# Mutating a nanobody against MsrB

A phenylalanine in a loop of peptide methionine sulfoxide reductase MsrB is the landmark of this binding site, with three side chains of the starting nanobody gathered against it. All structures and outcomes here are computed rather than measured, with each mutation's effect inferred from a prediction of the interface.

Target sequence: MSKKNLDHLSEEQRYVTQEKGTEAPFTGELLHNKESGTYQCVCCGADLFSSDTKFDSGTGWPSFYDVMSSTAVKVEVDHSHGMVRQEVLCGSCNAHLGHVFNDGPDPTGLRYCINSLSLEFEKD

Starting nanobody: QLQLVESGGGLVQAGGSLRLSCTASGSIWGMGWFRQGPGKEREFVAYIHLGDGRTYYADSVKGRFTISRDNAKNTLYLQMNSLKSEDTAVYYCAAIDVGSNLRVVWGKGTRVTVSS

Here is the predicted structure of the unmutated complex.
Amino acid sequence: MSKKNLDHLSEEQRYVTQEKGTEAPFTGELLHNKESGTYQCVCCGADLFSSDTKFDSGTGWPSFYDVMSSTAVKVEVDHSHGMVRQEVLCGSCNAHLGHVFNDGPDPTGLRYCINSLSLEFEKD
Amino acid sequence: QLQLVESGGGLVQAGGSLRLSCTASGSIWGMGWFRQGPGKEREFVAYIHLGDGRTYYADSVKGRFTISRDNAKNTLYLQMNSLKSEDTAVYYCAAIDVGSNLRVVWGKGTRVTVSS
Repeated sequence: MSKKNLDHLSEEQRYVTQEKGTEAPFTGELLHNKESGTYQCVCCGADLFSSDTKFDSGTGWPSFYDVMSSTAVKVEVDHSHGMVRQEVLCGSCNAHLGHVFNDGPDPTGLRYCINSLSLEFEKD
Repeated sequence: QLQLVESGGGLVQAGGSLRLSCTASGSIWGMGWFRQGPGKEREFVAYIHLGDGRTYYADSVKGRFTISRDNAKNTLYLQMNSLKSEDTAVYYCAAIDVGSNLRVVWGKGTRVTVSS
């Protein structure tokens, strides 16, 4: 029902959001963004993360320690050979965003490791 | 603990070629090359994702540099052709370590100097 027209996406954005691809580290346009605002799903425009929760993790991808709301994302188990990871999806349109880990900072202890290509930034 | 060993740096004339190697062990998500020139920030050069083999290049090196990997030996290569003076830098191998939740591990670097 909340399906969006994906014609606005680049090939690289489609690879990340629709094919569960991962952008190359340190290449994302939003990695070093320090402006105040909201990170939205590039596919459907839903609010996902606040700039207030963004932190520098040193990992080469945008990192957030919390979500915009309890329904902003969905978390599903990702069974890759030799590793179990928690995949993060857009709560509205199921676009692949990235992964979440338990090695993040206070207050949540979580690190949402999110592809810059899955996000669009709305400045305050 | 994932460890990276670069080799292949040196002095080369402009227009020449050089091949860098990076040997790694462990469970690796992807590998790449970065460089830091004199007075500059470290910058992306090339990356290869090991799951699907997709390659990525900085615009400044496209058509001149080729990243590749020997899967059997966990060895990353960077073939650098048509070298220019602006390619002078310390080149760092980087690996995305699966065992540390995709954190980046850096090599110690290998120096490449391109003389005119």

Numbering runs sequentially along each chain and follows no antibody scheme. Each variant is made from, and compared with, the best sequence so far, called the working design.

1. Following Asn101→Asp, predicted binding is greatly reduced. The binder's Asn101 lies against target Phe101, hydrogen-bonds to target Asp103 and makes a backbone hydrogen bond to target Arg111. The variant cannot be placed reliably, plausibly because its new negative charge repels that target aspartate. Asn101 stays.

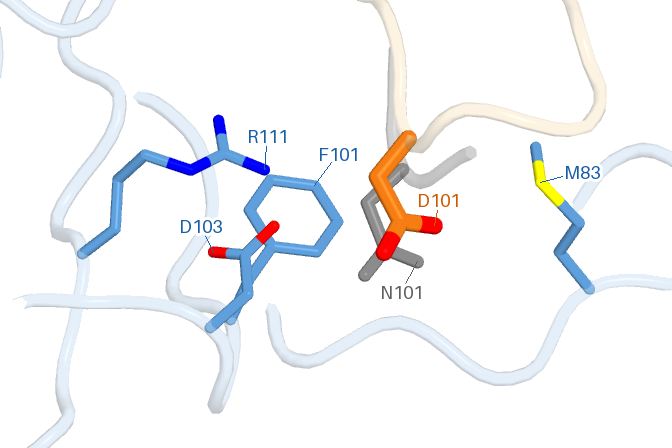
Asn101→Asp, with the old side chain in gray, the new one in orange, and target Met83, Phe101, Asp103 and Arg111 in blue. Only one of the repeated predictions is pictured each time, with dashes for its possible hydrogen bonds; the text counts only contacts that most of the models share.

2. Under Leu102→His, modelled affinity goes down sharply. Leucine rests against target Trp61 and Phe101, whereas histidine yields no dependable complex. Its polar ring may fit poorly between these aromatics without gaining anything in return. The mutation is dropped.

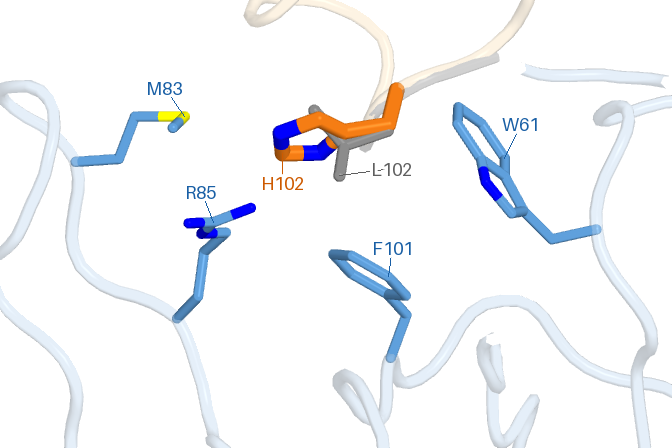
Leu102→His beside target Trp61, Met83, Arg85 and Phe101.

3. When Asp52→Gly is introduced, predicted binding is essentially unchanged. A hydrogen bond to target Tyr15 disappears, and binder Tyr56 leaves target Ala24, while binder Arg103 and Val104 reach target Thr59 and Pro25, respectively. These shifts may offset one another. Asp52 remains.

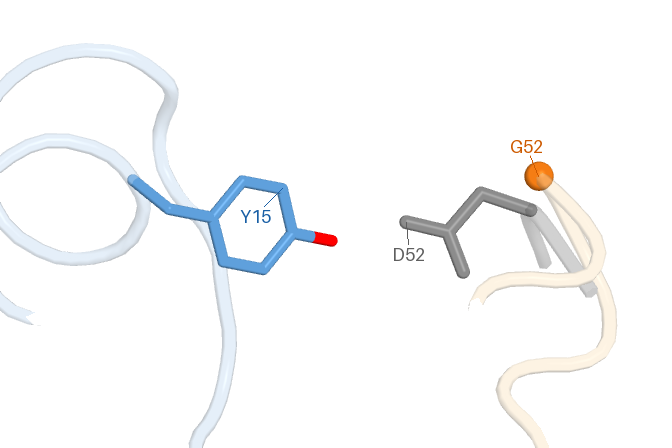
Asp52→Gly beside target Tyr15.

4. The Tyr47→His mutant is expected to bind far less avidly than the working design. Tyrosine covers target Ala24 and Pro25, and with histidine the binding mode becomes uncertain. A smaller, more polar ring probably suits this nonpolar patch badly, and it is not adopted.

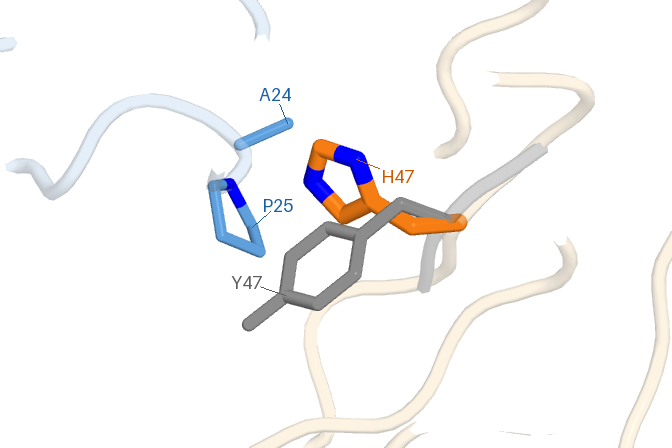
Tyr47→His, laid onto the earlier design's pose, with target Ala24 and Pro25.

5. Upon Asn101→Met, the complex is predicted to form as readily as before. Methionine keeps the contact with target Phe101 and the backbone bond to target Arg111, and leans on target Asp103 instead of hydrogen-bonding to it. That bond appears replaceable, although added contacts from binder Trp29 and Phe44 may compensate. Asn101 is retained.

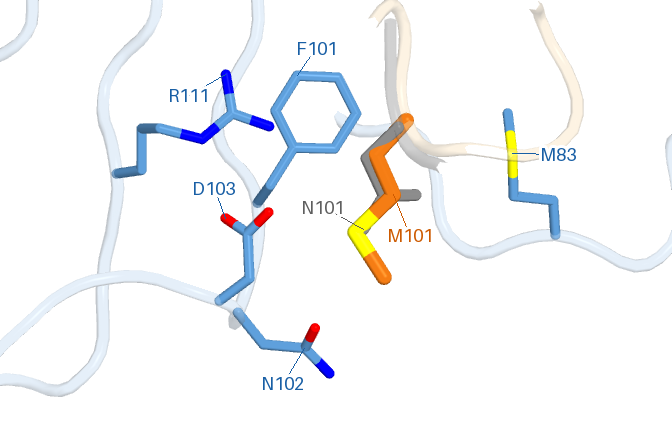
Asn101→Met among target Met83, Phe101, Asn102, Asp103 and Arg111.

6. For the Asn101→Val variant, computed binding shows a large loss relative to the working design. No trustworthy arrangement emerges to replace asparagine's contacts. Since methionine is tolerated, hydrophobicity alone is an unlikely cause; valine's branching near the main chain may disturb the backbone bond to target Arg111. Valine is set aside.

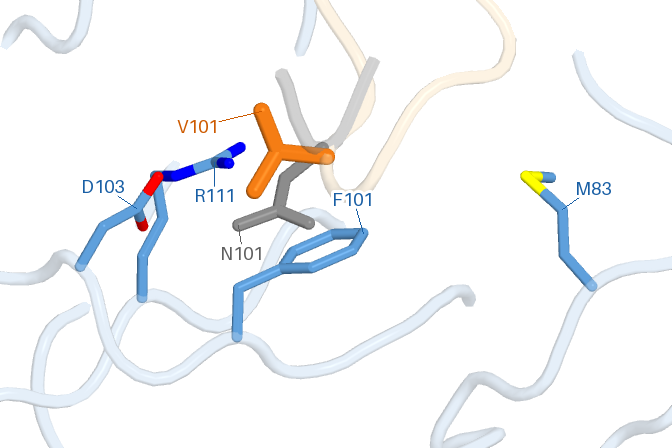
Asn101→Val near target Met83, Phe101, Asp103 and Arg111.

7. Following Leu102→Tyr, predicted binding is about the same. Tyrosine still touches target Phe101 but trades target Trp61 for Arg85, and binder Arg103 gains a hydrogen bond to the backbone of target Ser57. The exchange seems even, so leucine stays.

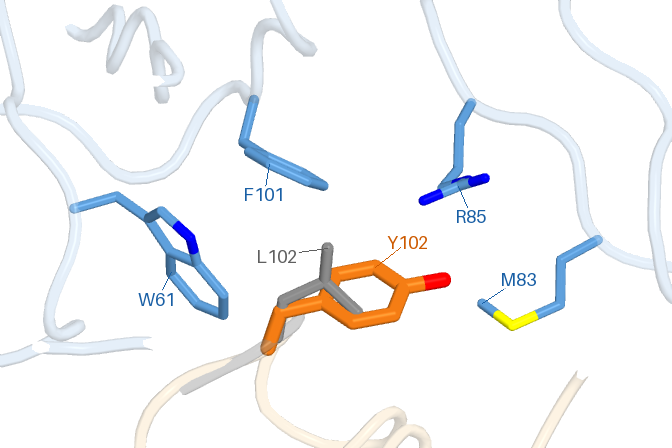
Leu102→Tyr with target Trp61, Met83, Arg85 and Phe101.

8. Under Tyr47→Leu, modelled affinity falls steeply. With the tyrosine ring gone from target Ala24 and Pro25, the nanobody finds no convincing placement. Leucine is nonpolar, so this patch seems to need a broad, flat face as well. The working design is unchanged.

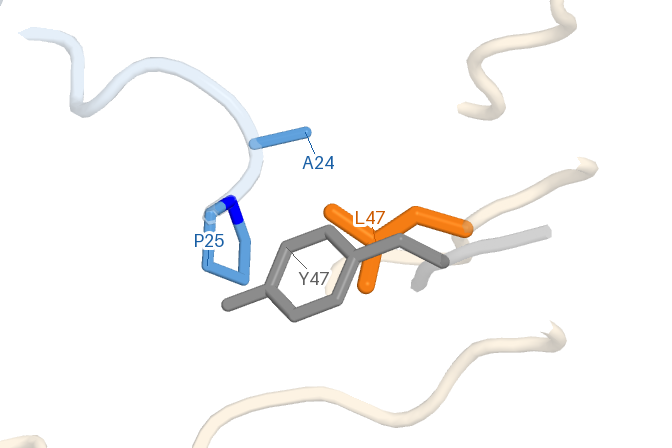
Tyr47→Leu beside target Ala24 and Pro25.

9. When Trp29→Asp enters the working design, expected binding is left much as it was. Tryptophan lies against target Thr22 and Arg85; aspartate instead touches and hydrogen-bonds to target His81. Binder Asp52 and Val104 also add packing, which may help make up for the lost ring. Trp29 is kept.

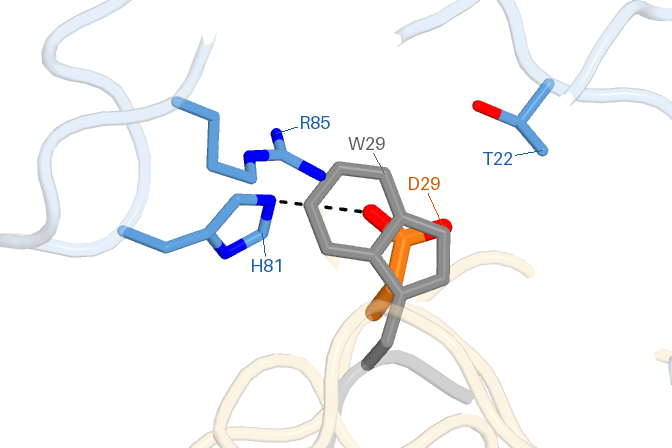
Trp29→Asp with target Thr22, His81 and Arg85.

10. The Val104→Gly mutant is predicted to bind far less avidly. Binder Val104 joins Phe34 and Trp106 around the target's Phe26, the landmark phenylalanine, and without it the complex is poorly defined. Glycine probably opens a gap in this cluster and may loosen the binder's loop. Valine remains.

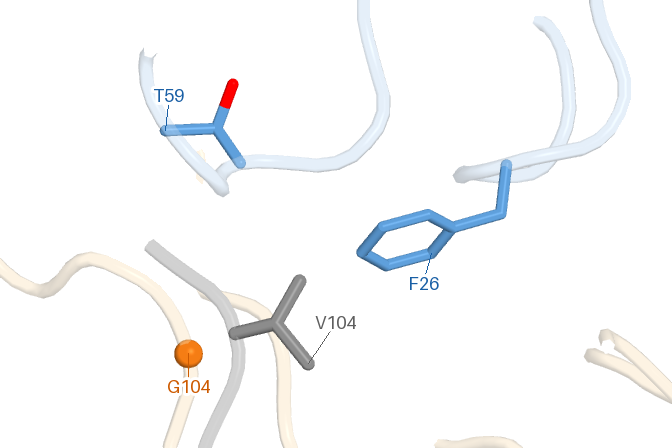
Val104→Gly near target Phe26 and Thr59.

11. Upon Leu102→Asp, the modelled complex forms more readily. Aspartate gives up target Trp61, stays against target Phe101 and forms a salt bridge with target Arg85. Elsewhere, binder Trp29 and Tyr56 lose contacts while Arg103 and Val104 gain them. The charge pair, which neither histidine nor tyrosine offers, is the likely benefit. Asp102 joins the working design.

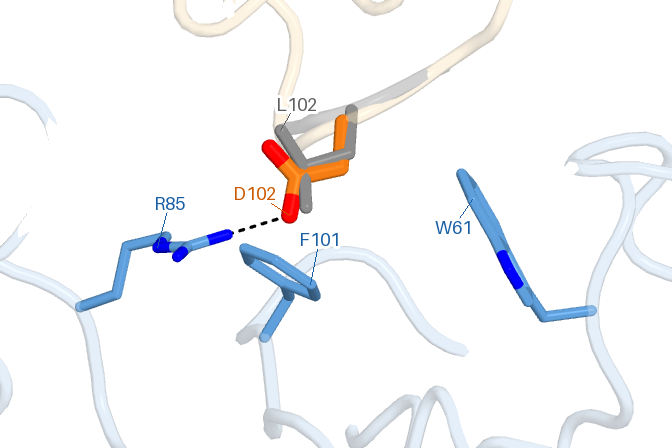
Leu102→Asp among target Trp61, Arg85 and Phe101.

12. For the Arg54→Ile variant, the predicted result is a loss of binding. In the current working design, binder Arg54 forms a salt bridge with target Glu11 and rests on target Tyr15. Isoleucine keeps only the tyrosine contact, suggesting that a polar link to the glutamate matters. It is not carried forward.

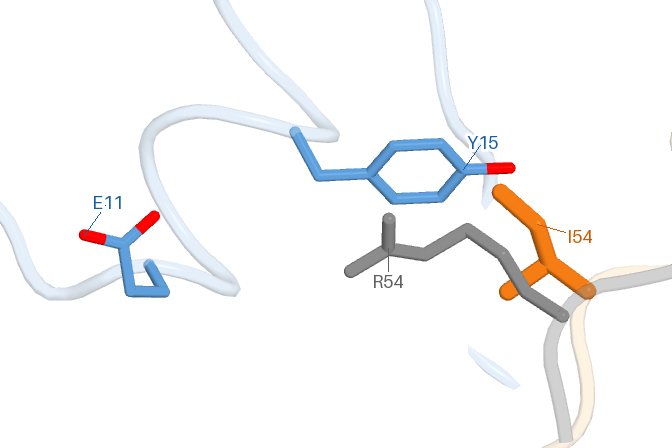
Arg54→Ile beside target Glu11 and Tyr15.

13. Following Tyr47→Phe, predicted binding is greatly enhanced. Both rings cover target Ala24 and Pro25, so the contacts do not explain the gain. One possibility is that phenylalanine preserves the broad aromatic face while avoiding the cost of burying a hydroxyl. Phe47 is carried forward.

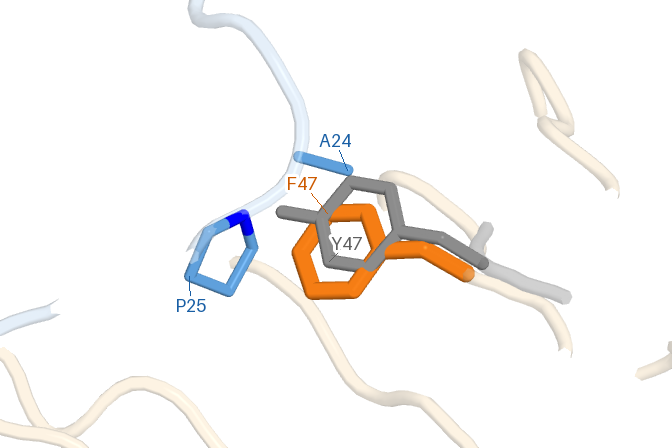
Tyr47→Phe with target Ala24 and Pro25.

14. Under His49→Tyr, computed affinity goes down. Histidine touches target Tyr15 and Thr22 and hydrogen-bonds to the threonine's backbone. Tyrosine retains only the packing against Thr22, perhaps because it is too long to make the same bond. His49 stays.

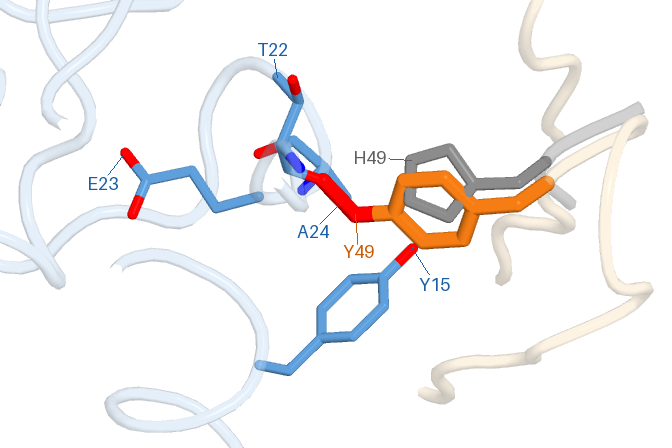
His49→Tyr among target Tyr15, Thr22, Glu23 and Ala24.

15. When Arg54→Asn is introduced, predicted binding is weakened. Asparagine touches and hydrogen-bonds to target Tyr15, which binder Tyr56 now also meets, but the salt bridge to target Glu11 is gone. As with isoleucine, losing the glutamate seems to be the cost. Asparagine is dropped.

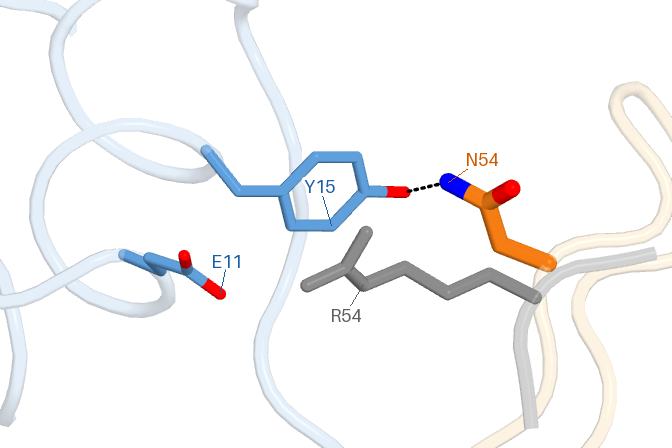
Arg54→Asn near target Glu11 and Tyr15.

16. The Ile96→Val mutant is expected to bind much as the working design does. Isoleucine spans target Pro25 and Trp61, while the shorter valine reaches only the tryptophan. This particular proline contact appears to add little. Ile96 is retained.

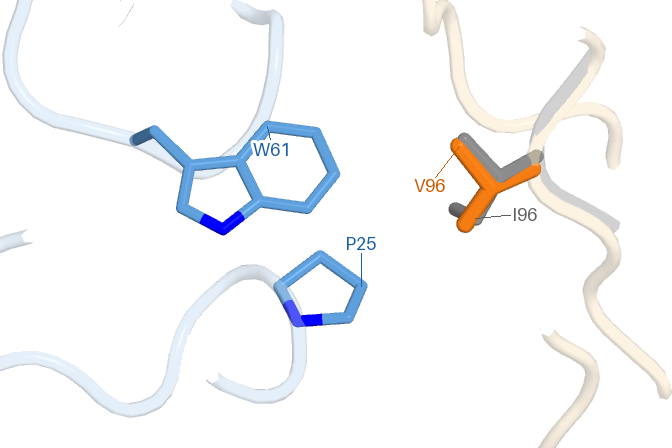
Ile96→Val beside target Pro25 and Trp61.

17. Upon Ser27→Gln, the complex is predicted to form about as readily. Serine has no lasting contact with the target, whereas glutamine extends to target Met83. The added contact may be too small to repay ordering a flexible side chain. Ser27 remains.

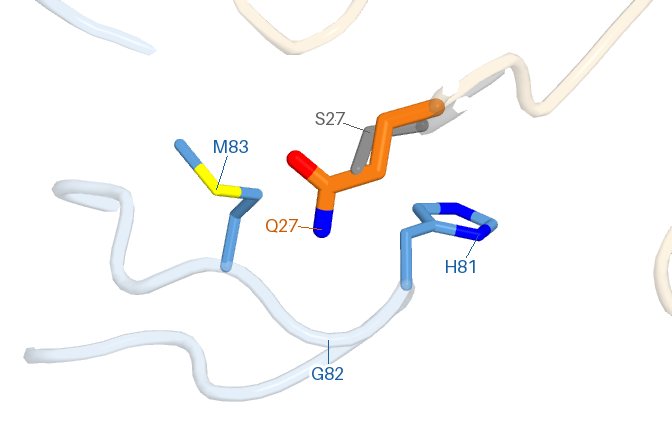
Ser27→Gln near target His81, Gly82 and Met83.

18. For the Arg54→Tyr variant, computed binding shows a gain over the working design. Tyrosine replaces the salt bridge to target Glu11 with a hydrogen bond and lies against both that residue and target Tyr15. Binder His49, Asp52 and Tyr56 add packing against target Gly21, Tyr15 and Glu12, respectively. Keeping a polar link while fitting the helix more closely probably accounts for the gain, and Tyr54 is adopted.

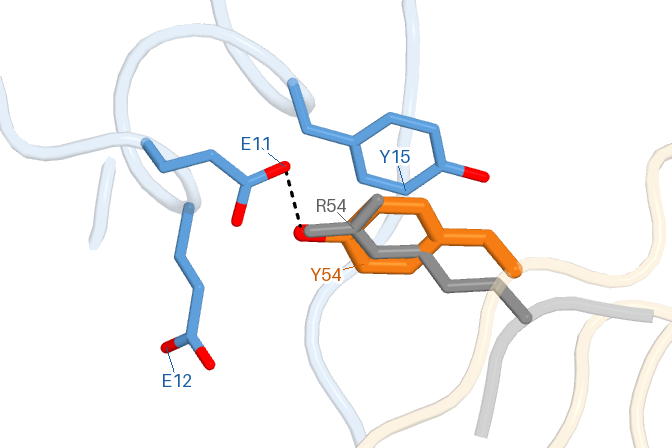
Arg54→Tyr with target Glu11, Glu12 and Tyr15.

The best design overall carries Tyr47→Phe/Arg54→Tyr/Leu102→Asp. Its interface is modelled with confidence, and its predicted binding is far better than that of the starting nanobody.

Final sequence: QLQLVESGGGLVQAGGSLRLSCTASGSIWGMGWFRQGPGKEREFVAFIHLGDGYTYYADSVKGRFTISRDNAKNTLYLQMNSLKSEDTAVYYCAAIDVGSNDRVVWGKGTRVTVSS

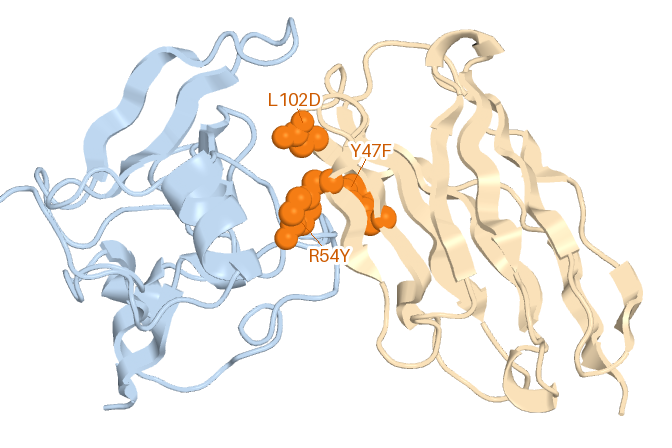
The whole final complex, with the target in pale blue, the binder in pale orange and the Tyr47→Phe/Arg54→Tyr/Leu102→Asp side chains as orange spheres.

The predictions favor a nonpolar cover for the target's Ala24, Pro25 and Phe26. On the binder, that means phenylalanine at 47 and valine at 104, supported by Phe34 and Trp106. Toward the target's helix, they favor a side chain at binder position 54 that both bonds to target Glu11 and rests on target Tyr15, with tyrosine the best tried. Nearby, binder His49 supplies a hydrogen bond to the backbone of target Thr22.

Around target Phe101, the favored binder residues are aspartate at 102, paired with target Arg85, and a neutral asparagine or methionine at 101. Binder positions 27, 29, 52 and 96 look more permissive, though each rests on a single substitution.

The binder choices predicted to weaken binding, and so to avoid, are histidine or leucine at 47, tyrosine at 49, isoleucine or asparagine at 54, aspartate or valine at 101, histidine at 102 and glycine at 104.